Mutations in a minibinder against an Archaeoglobus cupin

The binder covered a surface made mostly of loops on a cupin domain-containing protein from Archaeoglobus. Exposed aromatic side chains lay there alongside glutamates and a glycine-rich turn. All structures and binding effects described here were predicted from computer models, and none was measured.

Target sequence: MNVIIRREGEGEVVEGRGFKHIVKARTERMVVILTEMEPGAETDFYEHEGEEFRFVLYGKLECNVGGFVYELGWRDSMLHSSALPHKVKNIGKEKAIYLTVCSPPSDVLSEEGYF

Starting binder sequence: SVEEFLEFIIRRYQRAIARIERMIEDGEGDEEQLARLQRRIARFIRRLERLLRRVRESDEGDEEEFEEAFMEANAIVIELYQDPDFREFLRRLR

Here is the predicted structure of the unmutated complex.
């Protein structure tokens, strides 16, 4: 297996309303995404196959997974089925930064998603 | 809200039904498998629609009913994502 290094400023970026997803690695088995969110920013609901792991590098998040709400702060993590509709919101006063690992890879670049 | 959550899921699965119809018309994939999947998704949508109706008829302060609705919807979603036909359908879209 080759070594994959993705430097700052490299990789695919998907921008949303007050947030951006930065693809740090992608293979057949997984994708690793760094997300930066402005205060009060909120993603749309995502729903896709697999599992995903989320780890907070900075800030405070509110994660809605399957309709239930979980608060994550500095260095907290969660793992859940990606099939459960999920959405992330920055509930802090500063920019939030978190890492997401999805297996199998989610398609953060699809404008239509699966359907 | 639980209502918005259910509406999101229902709309998404209605779009899946429409996509399956187009695949069948275009001769993409296994028609028998797709038709079977389409019927199963339609049944899941009817279960979700019944649940949405229950939620709309409930008092806004009935937290227990709303929590039960979320749990029931999540179970339906998980069941669909474990269906082999649905997993194959998703793989074709990638």
């Amino acid at each position: 297996m080759n070594v994959i290094i993705r430097r700052e400023g490299e990789g695919e970026v998907v921008e949303g309303r007050g947030f951006k997803h930065i693809v740090k690695a992608r293979t057949e088995r997984m994708v690793v995404i760094l997300t930066e969110m402005e205060p009060g920013a909120e993603t749309d609901f995502y729903e896709h196959e697999g599992e995903e792991f989320r780890f907070v590098l900075y800030g405070k998040l509110e994660c809605n997974v399957g309709g239930f709400v979980y608060e994550l702060g500095w260095r907290d993590s969660m793992l859940h089925s990606s099939a459960l509709p999920h959405k992330v919101k920055n509930i802090g006063k500063e920019k939030a930064i978190y890492l997401t690992v999805c297996s199998p890879p989610s398609d953060v670049l699809s404008e239509e998603g699966y359907f | 809200s639980v209502e918005e959550f259910l509406e999101f899921i229902i709309r998404r699965y209605q779009r899946a039904i429409a996509r399956i119809e187009r695949m069948i018309e275009d001769g993409e994939g296994d028609e028998e498998q797709l038709a079977r999947l389409q019927r199963r998704i339609a049944r899941f949508i009817r279960r979700l629609e019944r649940l949405l109706r229950r939620v709309r008829e409930s008092d806004e302060g009935d937290e227990e009913e709303f929590e039960e609705a979320f749990m029931e919807a999540n179970a339906i979603v998980i069941e669909l994502y474990q269906d082999p036909d649905f997993r194959e359908f998703l793989r074709r879209l990638r």

The 94-residue starting design met the target through helices 1, 3 and 4, spanning a nonpolar patch around target F45, F68 and P85, the acidic pair E47 and E49, and the C-terminal residues Y114 and F115. Each trial mutated the running best, initially this design, and was compared with it.

Trial 1 tested Y13L+Y81R+L93Q. Binder Y13 (helix 1) and Y81 (helix 3) both hydrogen-bonded to target E47, and Y81 also lay against target H48, E49 and A83. Binder L93 (helix 4) touched target Y114 and F115. Were the binder to take on these mutations, the predicted result would be a large loss of binding. No reliable pose emerged, and the set was dropped. Removing both hydroxyl partners of E47 may have contributed, but no mutation was isolated.

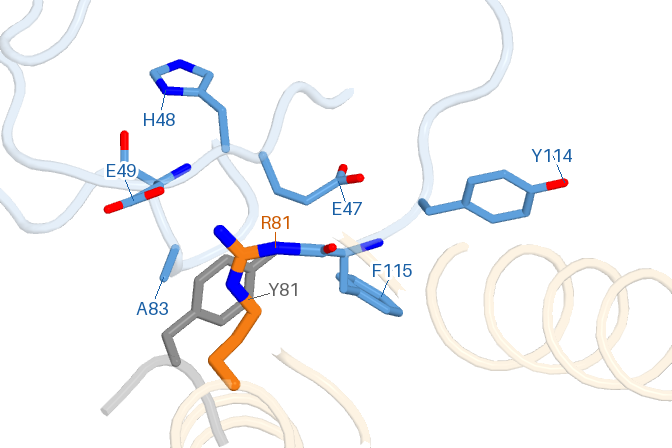
Binder Y81R near target E47, H48, E49 and A83, with the old side chain gray, the new one orange and target residues blue. Only one of the repeated predictions is pictured each time, with dashes for its possible hydrogen bonds; the text goes by what most predictions agree on, which may be fewer bonds.

Trial 2 introduced R19Q+E67L+R94I. Binder R19 (helix 1) grazed target Y114, E67 (helix 3) rested on target F68, and the terminal R94 formed a salt bridge with target E49. When modeled, the combination appeared to impair binding severely and was discarded. The binder could not be placed with confidence. Isoleucine cannot form the salt bridge, which offered one possible explanation.

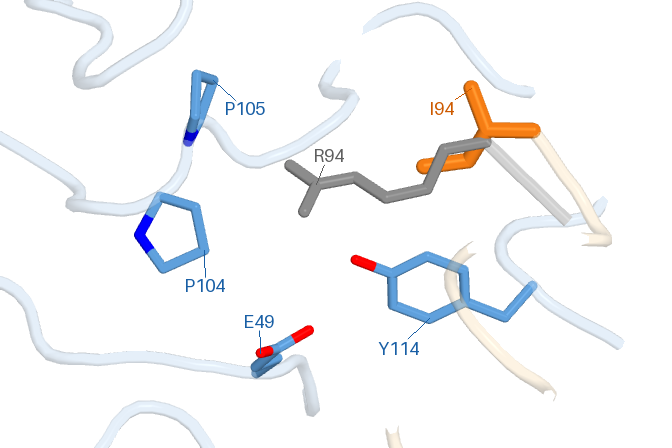
Binder R94I near target E49, P105 and Y114, with the variant laid onto the earlier design's pose.

Trial 3 made I17V at a helix 1 position without lasting target contact. With it applied, predicted binding was roughly maintained, and I17 was kept. Valine also stayed clear of the target, so the missing methylene presumably mattered little.

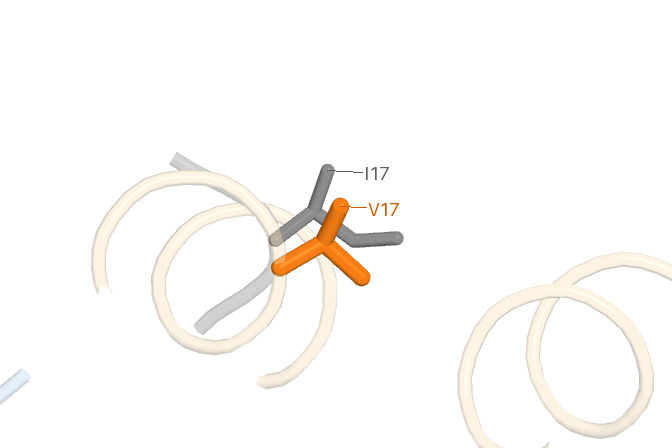
Binder I17V, with no target residue close enough to draw.

Trial 4 examined F86L in helix 4, where the phenylalanine packed against target F115. For this binder, the mutation was predicted to hinder binding and was rejected. Leucine made no stable target contact, and binder R12 lost its hydrogen bond to the target E47 backbone. The smaller side chain probably could not replace the ring-to-ring packing.

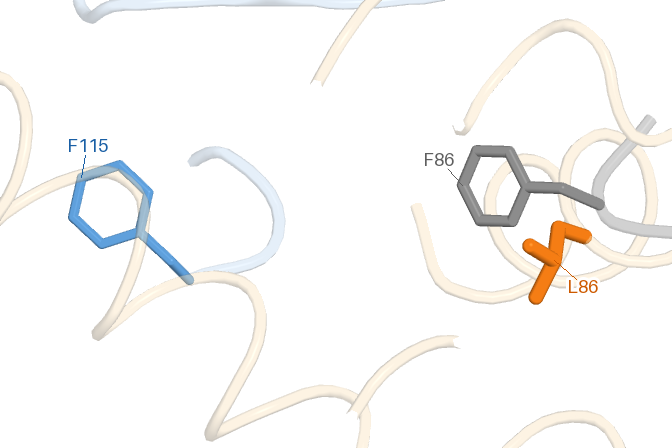
Binder F86L beside target F115.

Trial 5 placed A16E in helix 1, where alanine also touched target F115. Had the binder adopted it, the expected result would have been weaker binding, so alanine stayed. Glutamate found no lasting partner, and binder R12 and F89 lost contact with F115, although binder R15 gained a hydrogen bond to target Y114. A larger, charged residue likely disturbed the nonpolar seat for the F115 ring.

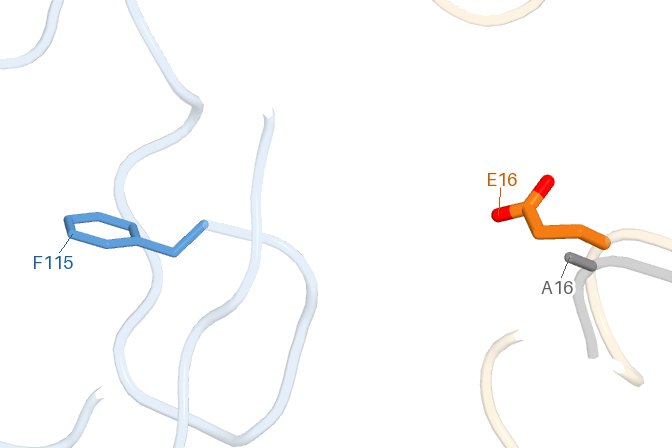
Binder A16E beside target F115.

Trial 6 tested Y13R, replacing a tyrosine that packed against target E47 and hydrogen-bonded to it. In the model, this appeared to enhance binding, and the variant became the running best. Arginine formed a salt bridge with E47. Its positive charge plausibly suited the carboxylate better than a neutral hydroxyl did.

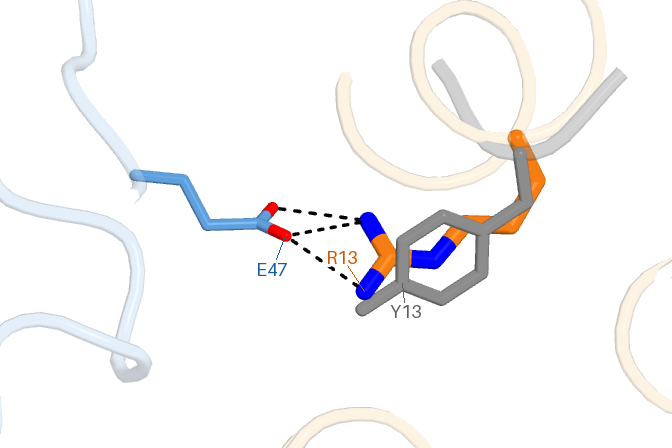
Binder Y13R beside target E47.

Trial 7 combined I9L+E67Y+N74I. Binder I9 (helix 1) touched target P85, and E67 touched target F68. Binder N74 (helix 3) hydrogen-bonded to the target G66 backbone and lay against target L84. With these applied, predicted binding was reduced, and the set was not retained. L9 shifted to target E47, Y67 lost steady contact, and I74 met target G66 and P85 without a hydrogen bond. Binder F5 and F8 also lost contacts with this patch, suggesting a shifted pose that new salt bridges from binder R12 did not offset.

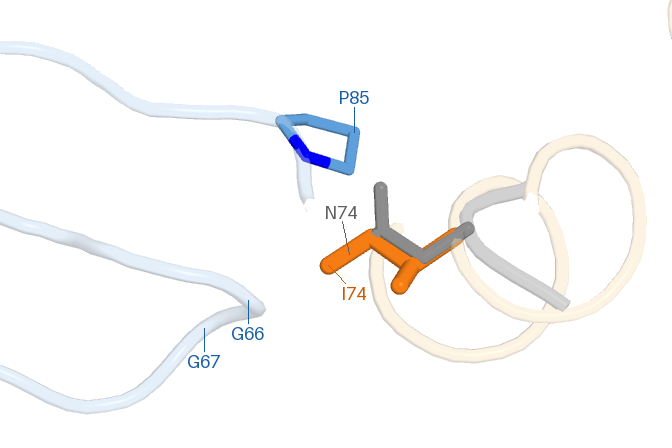
Binder N74I near target G66, G67 and P85, with the old binder laid onto the new pose.

Trial 8 made V55A in helix 2, at a position with no persistent target contact. The mutation was predicted to help binding and was carried forward. Alanine made no steady contact either, so the interface did not explain the gain. Its greater helix propensity may have played a part.

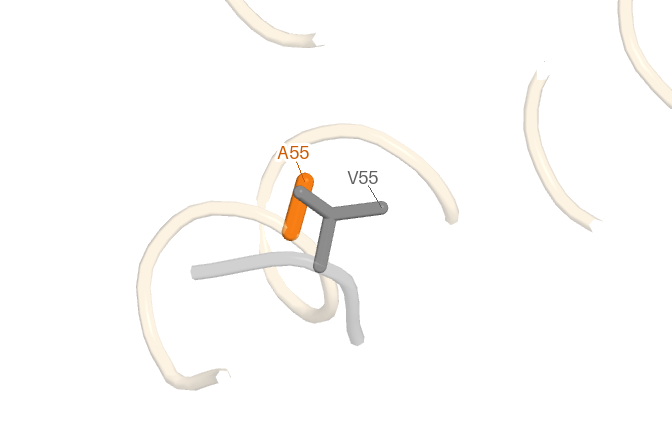
Binder V55A, with no target residue near enough to show.

Trial 9 introduced R12Y+N74M+F89I. Binder R12 (helix 1) hydrogen-bonded to the target E47 backbone and touched target F115, N74 bonded to the target G66 backbone, and F89 (helix 4) brushed F115. Were the binder to carry all three, a large loss of binding would be expected, and they were set aside. The model gave no dependable pose. As in trial 7, position 74 had lost its hydrogen-bonding amide, though again alongside other mutations.

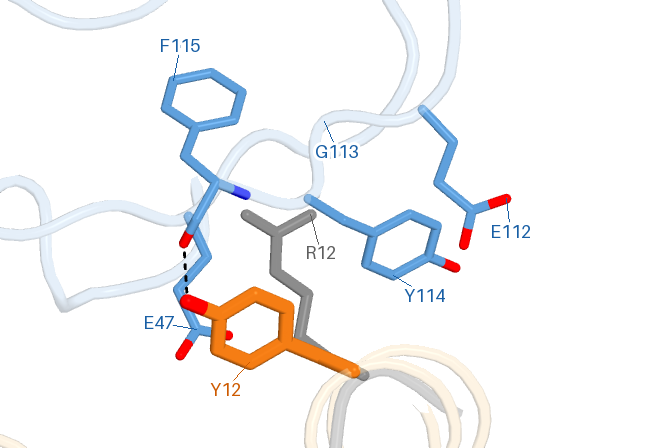
Binder R12Y near target E47, Y114 and F115.

Trial 10 tested R12N+F70Y+I78L. Binder R12 contacted target E47 and F115 as before, while in helix 3 F70 lay on target G67 and F68, and I78 on target L84. The modeled combination appeared to strengthen binding and became the running best. N12 hydrogen-bonded to E47 and still touched F115, and Y70 and L78 kept their predecessors' partners. Binder F8 gained contact with target Y46, while binder L93 left target Y114. The new side chains may have fitted the same sites more comfortably, but none could be credited alone.

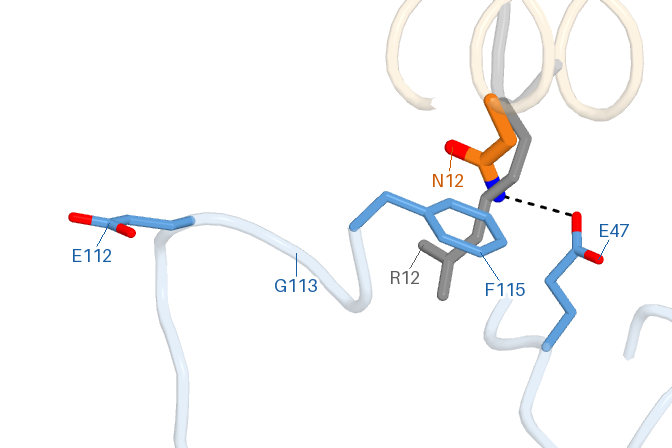
Binder R12N near target E47 and F115.

Trial 11 made E64A in helix 3, where the glutamate had no regular target partner. With it applied, computed binding stayed about the same, and the running best was unchanged. Alanine likewise made no lasting contact, suggesting that this charge was dispensable.

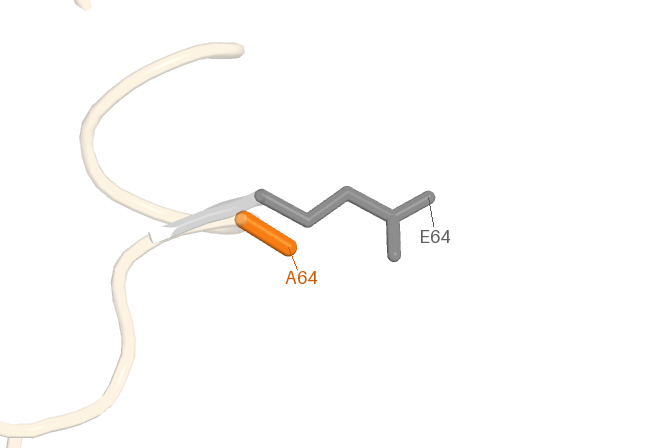
Binder E64A, with no target residue within drawing range.

Trial 12 combined F5M+M71Q+Y81A. Binder F5 (helix 1) covered target F45, G66, G67 and P85, and M71 (helix 3) touched target F68. Binder Y81 hydrogen-bonded to target E47 and contacted target H48, E49, A83 and Y114. For this binder, the set was predicted to hinder binding and was dropped. M5 kept all its predecessor's partners except G67, and Q71 still reached F68, but A81 only grazed A83. Losing the tyrosine's ring and hydroxyl was the likeliest cause.

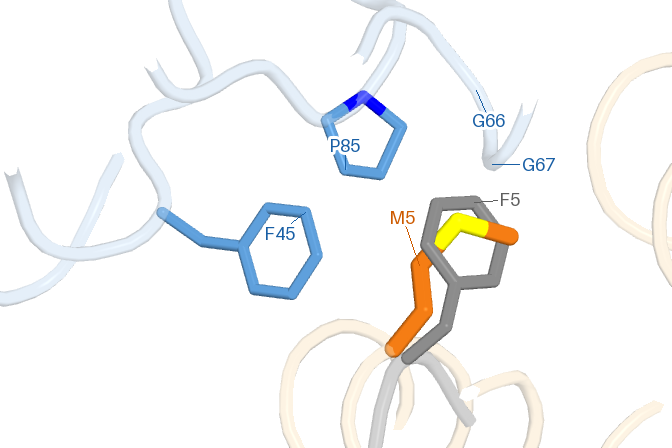
Binder F5M near target F45, G66, G67 and P85.

Trial 13 tested F5M+I9L+A69I. Binder F5 covered the same patch, I9 touched target P85, and A69 (helix 3) had no steady target contact. Were the binder to take these on, the predicted result would be improved binding, and all three were carried forward. M5 packed against target F45, G66 and P85, L9 stayed on P85, and I69 remained off the interface. Binder E4 gained contact with F45, while binder F89 left target F115. These shifts did not clearly explain the gain. F5M and I9L had each appeared in a rejected set, which showed that a combination can mislead about its members.

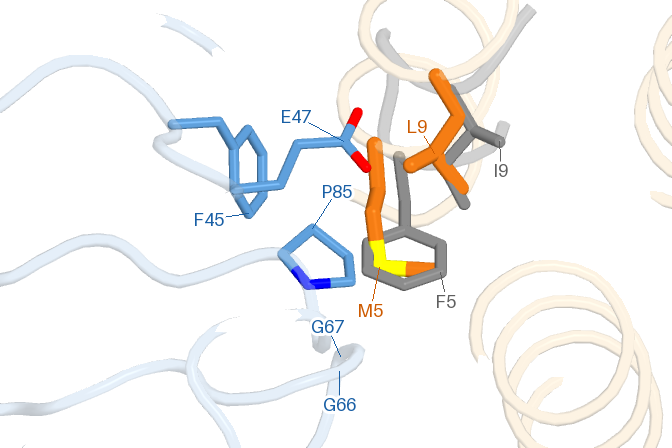
Binder F5M and I9L near target F45, G66 and P85.

Trial 14 introduced M5F+L78W+Y81P. Binder M5 touched target F45, G66 and P85, L78 touched target L84, and Y81 lay across target E47, H48, E49, A83 and F115, hydrogen-bonding to E47. As modeled, the set appeared to impair binding greatly and was discarded. F5 regained target G67, but W78 merely brushed target S81, and P81 made only glancing contact with target A83 and Y114. Proline removed the tyrosine's interactions and may have distorted helix 3, while tryptophan was perhaps too bulky.

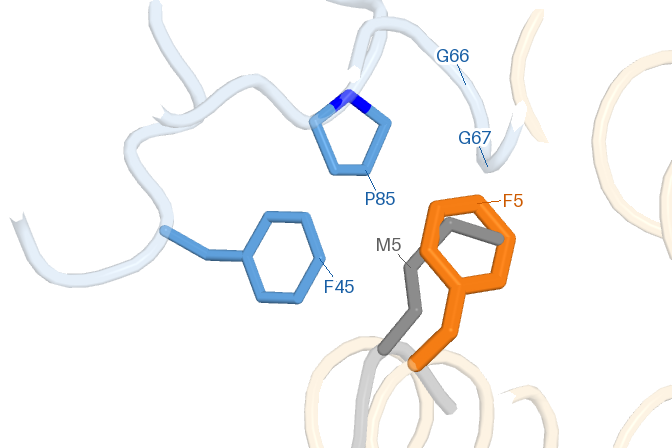
Binder M5F near target F45, G66, G67 and P85.

Trial 15 made M71R, where methionine rested on target F68. With it applied, expected binding was essentially maintained, and methionine was kept. Arginine also packed against F68, probably because its long side chain offered a similar surface.

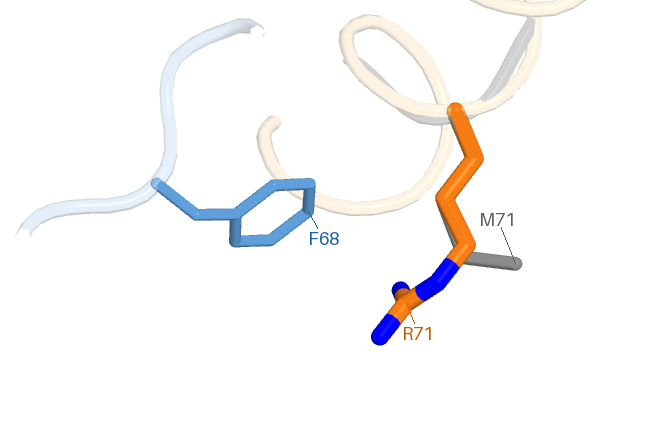
Binder M71R beside target F68.

Trial 16 examined E67D, another binder position touching target F68. The mutation was predicted to be about neutral for binding and was not adopted. Aspartate preserved both the contact and the charge, so the shorter reach apparently mattered little.

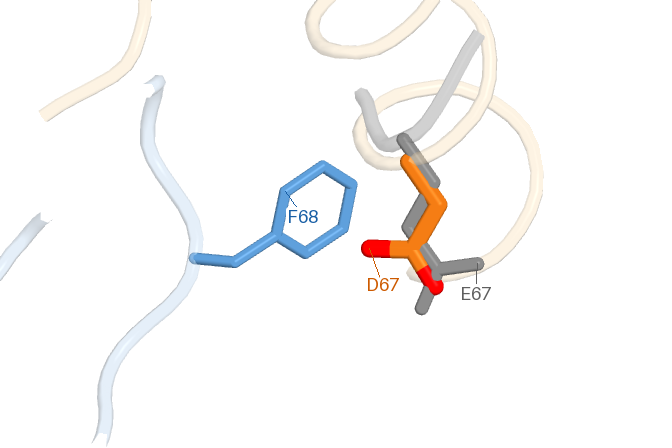
Binder E67D beside target F68.

The best design overall came from trial 13 and carried F5M+I9L+R12N+Y13R+V55A+A69I+F70Y+I78L. It was predicted to bind far better than the start, with a confidently modeled interface that included further salt bridges from binder E4 to target K87 and from binder R22 to target E112.

Final binder sequence: SVEEMLEFLIRNRQRAIARIERMIEDGEGDEEQLARLQRRIARFIRRLERLLRRARESDEGDEEEFEEIYMEANAIVLELYQDPDFREFLRRLR

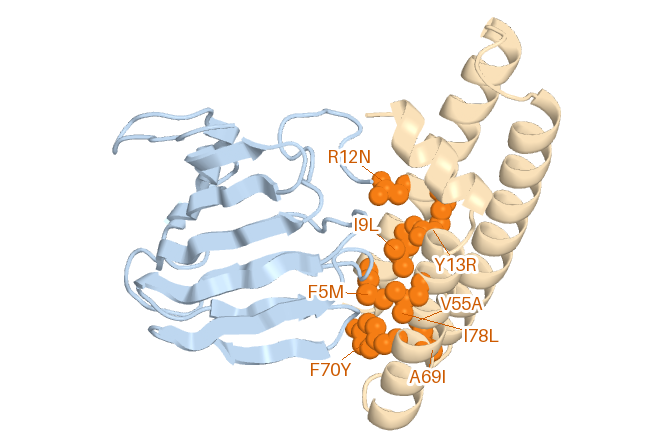
The whole final complex, with the target pale blue, the binder pale orange and side chains differing from the start shown as orange spheres.

Overall, the predictions favored polar partners for target E47 and nonpolar packing on either side. Arginine at binder position 13 supplied a salt bridge to E47, with hydrogen bonds from binder N12 and Y81. Target F115 favored an aromatic residue at binder position 86 and the small alanine at 16, whereas leucine and glutamate, respectively, reduced predicted binding. Binder M5, F8 and L9 covered the patch around target F45 and P85, and binder L78 met target L84. Target F68 lay against binder Y70 and tolerated methionine or arginine at 71 and either acidic residue at 67. The predictions also favored keeping binder Y81, the N74 hydrogen bond to the target G66 backbone and the R94 salt bridge to target E49. Every set that replaced one of these residues fared worse, although none of them was mutated alone.